The starting design was an 88-residue helical minibinder set against a SiaC family regulatory phosphoprotein domain-containing protein. All structures and outcomes described here were predicted by a model, and none was measured.

Target sequence: MEIINLEGTEDTPKILLDKGNGIFEISGRSLPEDSAEFYQPILDWITAYGEDPNPETLFTFKLEYFNTASSKLILDVLSALEDIDGVAIDWYFHEDDEDMEEAGEEFSELVEIPFEFKTY

Starting binder: SELLKEQKRMFLLFMTVLLAKETVFELKGQGIYDEEIVKEVVRERMKVLLGALAKEYQKKGILTEEDVKKIWPEMEEVMKEQVKLELQ

Backbone model:
Amino acid sequence: MEIINLEGTEDTPKILLDKGNGIFEISGRSLPEDSAEFYQPILDWITAYGEDPNPETLFTFKLEYFNTASSKLILDVLSALEDIDGVAIDWYFHEDDEDMEEAGEEFSELVEIPFEFKTY
Amino acid sequence: SELLKEQKRMFLLFMTVLLAKETVFELKGQGIYDEEIVKEVVRERMKVLLGALAKEYQKKGILTEEDVKKIWPEMEEVMKEQVKLELQ
């Protein structure tokens, strides 16, 4: 299965999706001009991964910021992961970023996936 | 289902809060602090972004037109309260 390894920019997150090494990460800043277009390859990858997933999948969100349009695509990512057995979420937030912590809590109530909340 | 409908309602309300916060932050950066002006800008953005999402949910059969008519006033009230909070 091909690896997705996208460098983060000021406006787009880092994406590292590597089944063989068991690394699943979305991090940085998410304000793509066209969020549906940016996230589509990620959603496609997760769908393909779900056909033969690893026994356990720890999917990491370490977002410094995301705009409102991205929130819909984040939920789409979480919904796609929800269909896969053995998925858990690490939701990182900066210790003084109450908004990011609250956002993670809101997302955790919208999907049936175990979340762990971690500071950095 | 009724569970899926409630989840999408909760998400629309969540996005409304996010949009209000984002818009107030942006408008403050432009020197705009008038609550009525800010609310009107958020309303226009709600129509574009959240209106499109609500239509998507209707096309998928998750929400009915009647559901959206009930949810939209809730979103409006949440938006007004959040704008007030962010301008405090």

The binder's first helix lay across the target's helices, with Phe11 and Phe14 against a largely hydrophobic surface that included target Leu75, Phe107 and Leu110. Farther along, binder Leu18, Leu19 and Glu22 gathered around target Thr68, while the second helix reached target Thr68, Ala69 and Lys72. Each mutant carried one replacement made in the current lead, initially this design.

## L50I

Binder Leu50, in the second helix, had no lasting contact with the target. With isoleucine there, predicted affinity was higher, and the mutant became the current lead. Ile50 did not engage the target either, so the contacts left the gain unexplained.

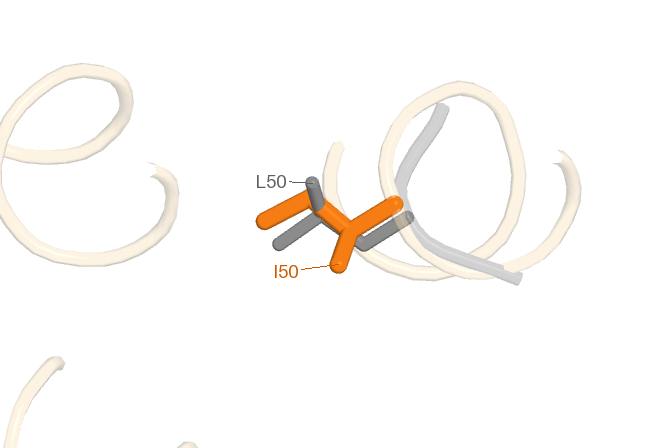
L50I is shown with the old side chain gray and the new one orange; target residues, blue in other close-ups, are too distant to appear. Dashes in these pictures mark polar contacts in a single prediction; a bond that most other predictions lack is treated as absent in the text.

## K21Y

Lys21, on the binder's first helix, rested against target Asp99 and formed salt bridges with it and Glu102. The tyrosine mutant was far less likely to bind, by the model. It could not be placed reliably on the target, perhaps because a neutral ring cannot supply the charge that complements these carboxylates.

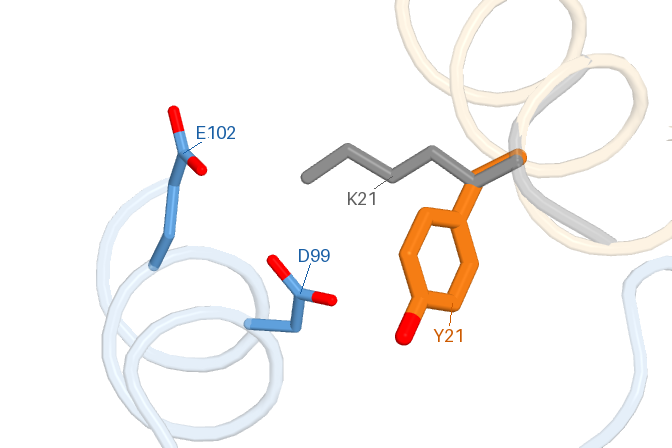
K21Y is overlaid on the lead's pose beside target Asp99 and Glu102.

## F11W

Tryptophan replaced binder Phe11, which nestled among target Ser71, Lys72, Leu75 and Leu110. Predicted affinity was much lower, and phenylalanine stayed. No convincing complex emerged; the larger indole may have been too bulky for the space between the target's helices.

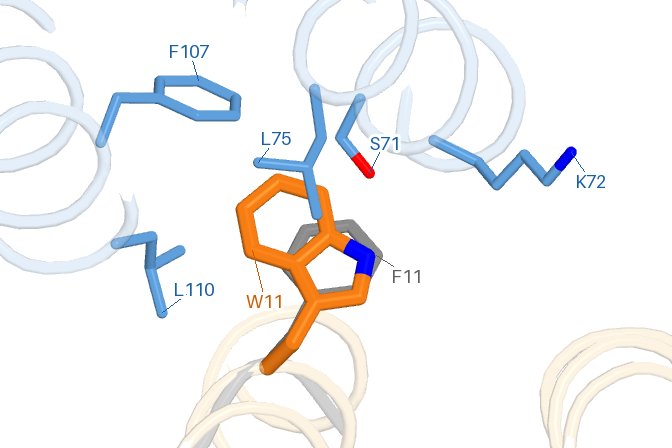
F11W is superimposed on the lead's pose among target Ser71, Lys72, Leu75, Phe107 and Leu110.

## E22T

Binder Glu22 touched target Asn67 and hydrogen-bonded to both the backbone and side chain of Thr68. Its replacement by threonine was far inferior by the score. The binding arrangement became uncertain, plausibly because threonine was too short to reach the start of this target helix, where exposed backbone amides suit a carboxylate.

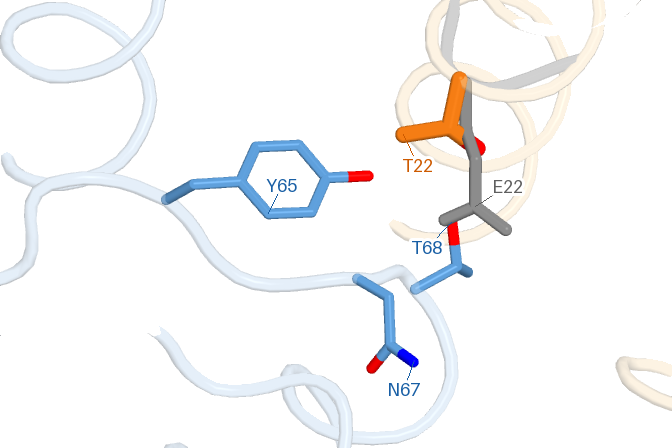
E22T is laid onto the lead's pose near target Tyr65, Asn67 and Thr68.

## K21E

This replacement reversed the charge of binder Lys21, the partner of target Asp99 and Glu102. By the model, the mutant was much less likely to bind. It had no dependable placement, and the lost salt bridges were probably compounded by repulsion between acids.

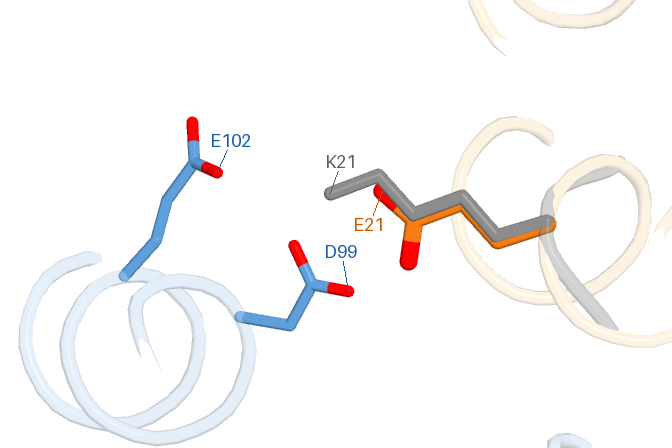
K21E is overlaid on the lead's pose with target Asp99 and Glu102.

## K21A

Alanine trimmed binder Lys21 to a methyl group, removing the amine that met target Asp99 and Glu102. Predicted affinity was far lower, and the modelled complex was unreliable. Since alanine favors helices and adds neither bulk nor charge, the result pointed to the loss of lysine's own interactions.

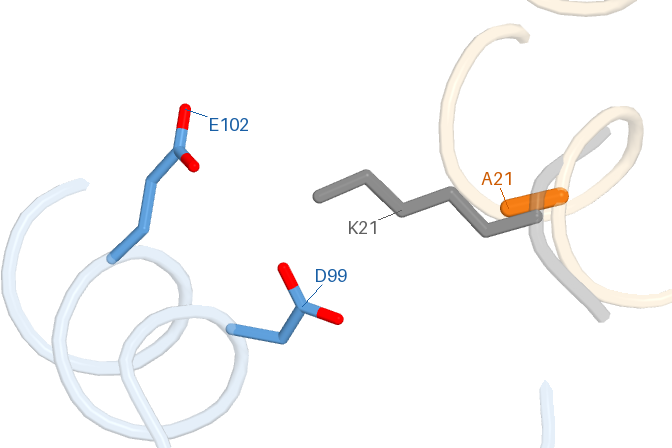
K21A is shown with target Asp99 and Glu102.

## K21G

Glycine removed the side chain of binder Lys21 altogether, along with its reach to target Asp99 and Glu102. This mutant was greatly inferior by the score, so lysine remained. The model found no trustworthy orientation. Glycine may have loosened the helix, but the missing positive charge was the simplest explanation for all the replacements here.

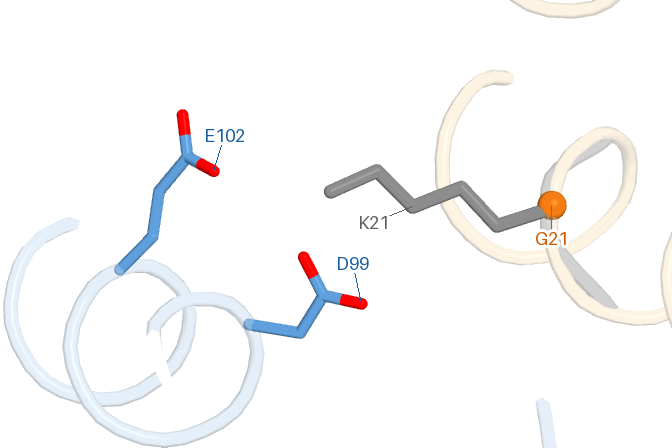
K21G is superimposed on the lead's pose next to target Asp99 and Glu102.

## K8R

Binder Lys8, early in the first helix, only grazed target Leu75. Arginine gave higher predicted affinity and joined L50I in the current lead. Arg8 lay against Leu75 and hydrogen-bonded to target Ser79, suggesting that its longer reach and flat guanidinium group made better use of this surface with the same charge.

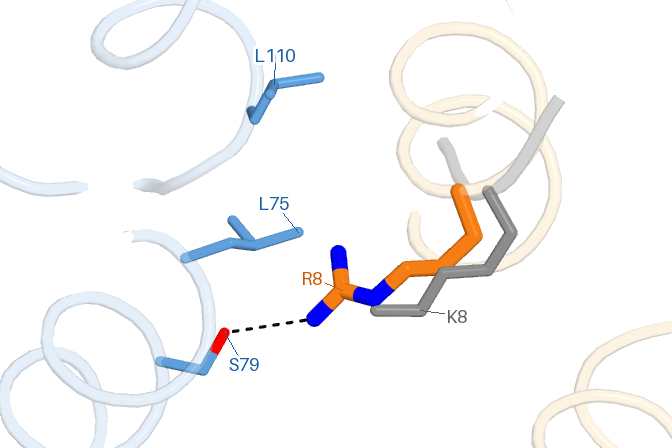
K8R appears with target Leu75, Ser79 and Leu110.

## W72E

Glutamate replaced Trp72 in the binder's third helix, which made no persistent contact with the target. Predicted affinity was essentially unchanged, and the lead was kept. Glu72 also stayed off the interface, which probably explained why so different a side chain mattered so little.

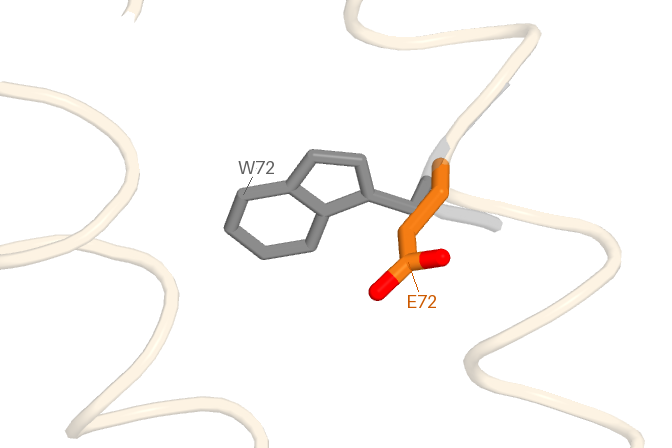
W72E is shown with no target residue near enough to draw.

## L3H

Near the binder's amino terminus, Leu3 just brushed target Glu112. The histidine mutant was less likely to bind, by the model, and was set aside. His3 had no stable target contact, although losing so light a touch did not clearly account for the decline.

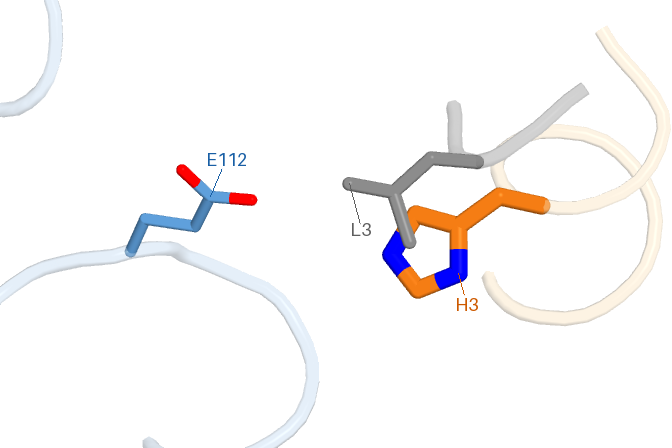
L3H is drawn with target Glu112.

## L53V

Binder Leu53, in the second helix, leaned on target Lys72. Shortening it to valine proved superior by the score, and the current lead now carried L50I+K8R+L53V. Val53 kept that contact, and binder Tyr57 also settled against Lys72. The smaller residue may have let the ring approach the lysine's aliphatic stem.

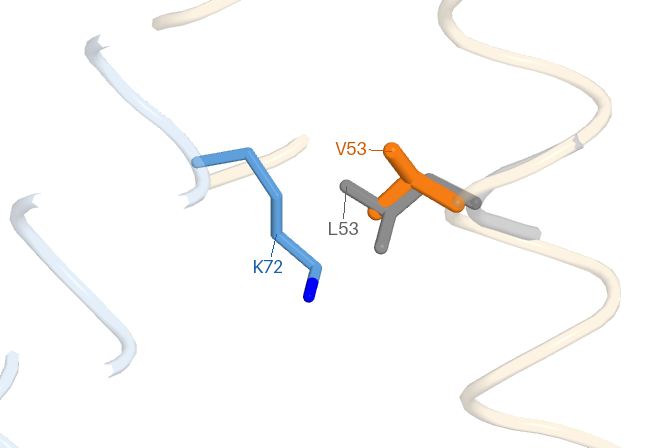
L53V is shown beside target Lys72.

## M10Y

Tyrosine took the place of Met10, which touched target Leu110 from the binder's first helix. The mutant was about as likely to bind, by the model, and was not adopted. Tyr10 retained Leu110 and added packing and a hydrogen bond with target Glu106; the cost of displacing water may have offset that bond.

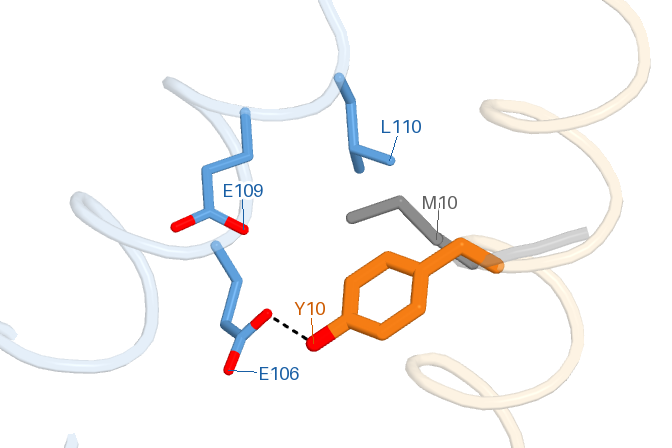
M10Y appears with target Glu106, Glu109 and Leu110.

## E81K

Binder Glu81, a third-helix residue with no regular partner on the target, was changed to lysine. The mutant was level with the lead by the score and was not kept. Lys81 found no partner either, so its charge was presumably too remote to matter.

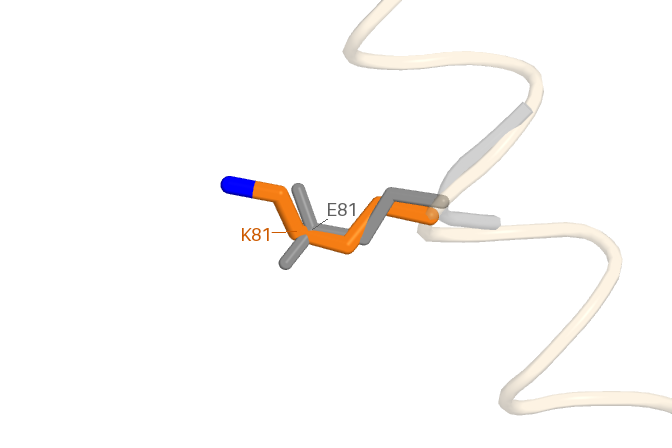
E81K is shown without target residues, none being close enough.

## F11M

Methionine replaced the ring of binder Phe11 amid target Ser71, Lys72, Leu75 and Leu110. Predicted affinity hardly moved, and the lead retained phenylalanine. Met11 reached the same residues, suggesting that a flexible hydrophobic chain could fit where tryptophan apparently could not. Around target Lys72, binder Met15 gained contact, Tyr57 lost it, and Lys60 brought a like charge close.

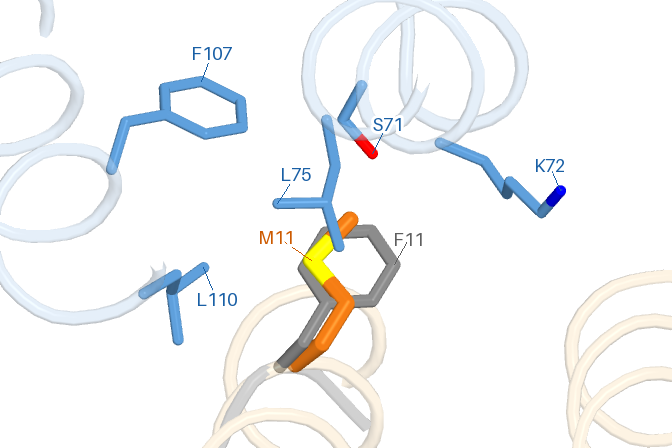
F11M is drawn among target Ser71, Lys72, Leu75, Phe107 and Leu110.

## L19V

Binder Leu19 sat against target Thr68 and hydrogen-bonded to it through its own backbone. Valine was comparable by the score and was not carried forward. Val19 still touched Thr68 but lacked the bond, which may have been dispensable with neighboring binder residues also holding that threonine.

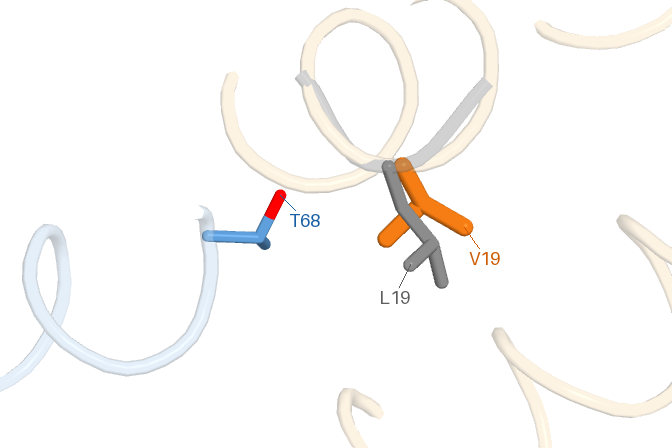
L19V is shown next to target Thr68.

## Q7Y

Gln7, in the binder's first helix, lay against target Leu110 and hydrogen-bonded to its backbone and to target Glu112. Tyrosine left predicted affinity much the same, and the lead stood. Tyr7 kept the Leu110 packing and a bond to Glu112, so the lost backbone bond seemed to count for little.

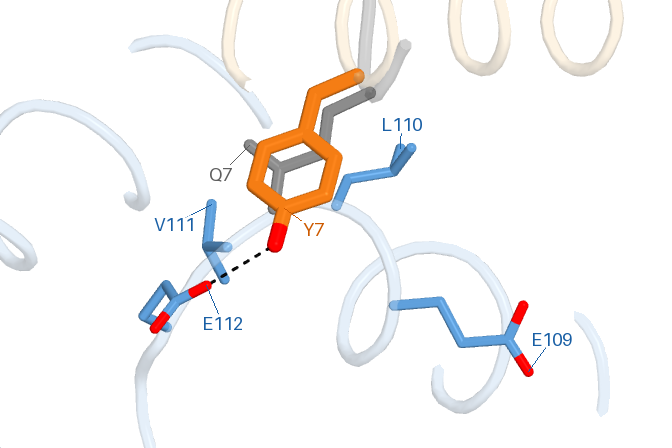
Q7Y appears with target Glu109, Leu110, Val111 and Glu112.

## Q7K

Lysine put a positive charge in place of binder Gln7, the neighbor of target Leu110 and Glu112. By the model, binding was about equally likely, and glutamine stayed. Lys7 touched Leu110 and formed a salt bridge with Glu112 but gave up the backbone bond, possibly an even trade at the interface's edge.

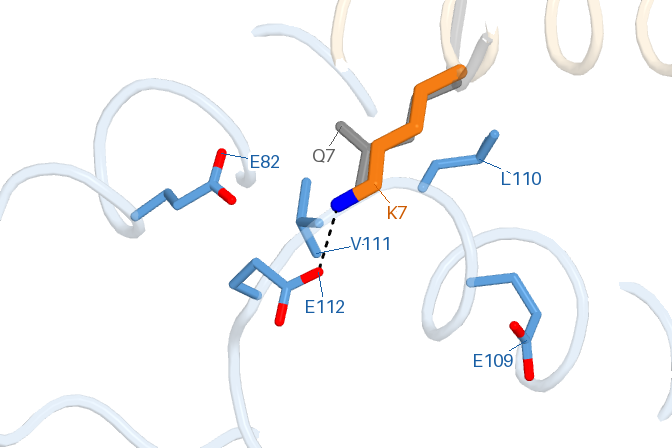
Q7K is drawn with target Glu82, Glu109, Leu110, Val111 and Glu112.

## L19F

Phenylalanine enlarged binder Leu19, which met target Thr68 through packing and a backbone hydrogen bond. Predicted affinity was similar, leaving the lead unchanged. Phe19 preserved both interactions; together with the valine mutant, this suggested room for hydrophobic side chains of varied size.

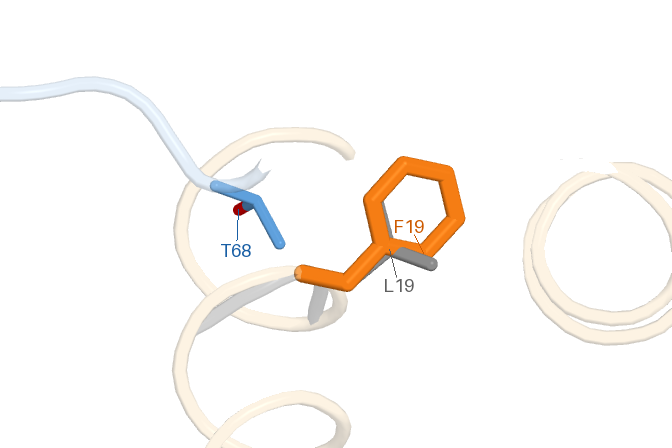
L19F is shown beside target Thr68.

## Q7R

Arginine replaced binder Gln7 and its hydrogen bonds to target Glu112 and the Leu110 backbone. The mutant was roughly equal by the score and was not retained. Arg7 lay along target Leu110, Val111 and Glu112, bonded to the Glu109 backbone and formed a salt bridge with Glu112. Ordering a long, well-hydrated side chain may have cost what these contacts returned.

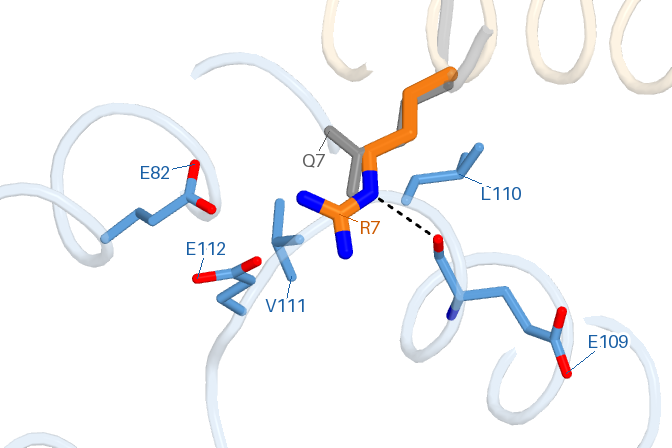
Q7R appears with target Glu82, Glu109, Leu110, Val111 and Glu112.

## The final design and the target's preferences

The best design was L50I+K8R+L53V, with a confidently modelled interface and far higher predicted affinity than the start.

Final binder: SELLKEQRRMFLLFMTVLLAKETVFELKGQGIYDEEIVKEVVRERMKVLIGAVAKEYQKKGILTEEDVKKIWPEMEEVMKEQVKLELQ

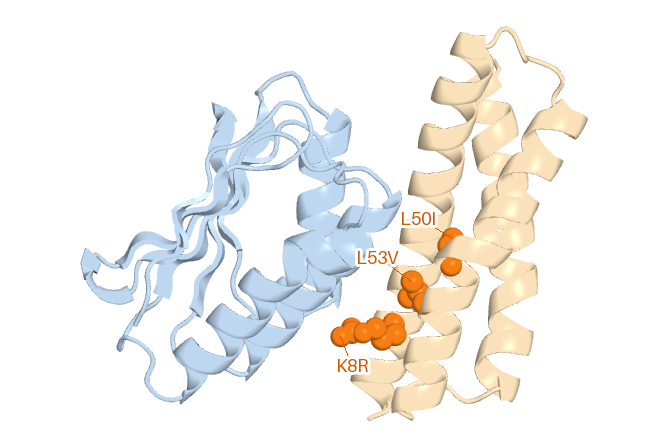
The whole final complex is shown with the target pale blue, the binder pale orange and the side chains changed by L50I+K8R+L53V as orange spheres.

The predictions favored a first helix with a hydrophobic center and polar anchors: Lys21 facing target Asp99 and nearby Glu102, and Glu22 bonded to target Thr68. Binder position 11 suited phenylalanine or methionine between target Leu75 and Leu110. Binder Phe14, Leu18, Leu49 and Glu56 also lined the interface but were never varied.

The model further preferred arginine at binder position 8, reaching target Leu75 and Ser79, valine at 53 beside target Lys72, and isoleucine at 50, away from direct contact. Binder positions 7, 10 and 19 tolerated the replacements tried, though extra contacts brought no predicted benefit. The predictions argued against histidine at position 3 and, much more strongly, against tryptophan at 11, threonine at 22 and giving up the lysine at 21.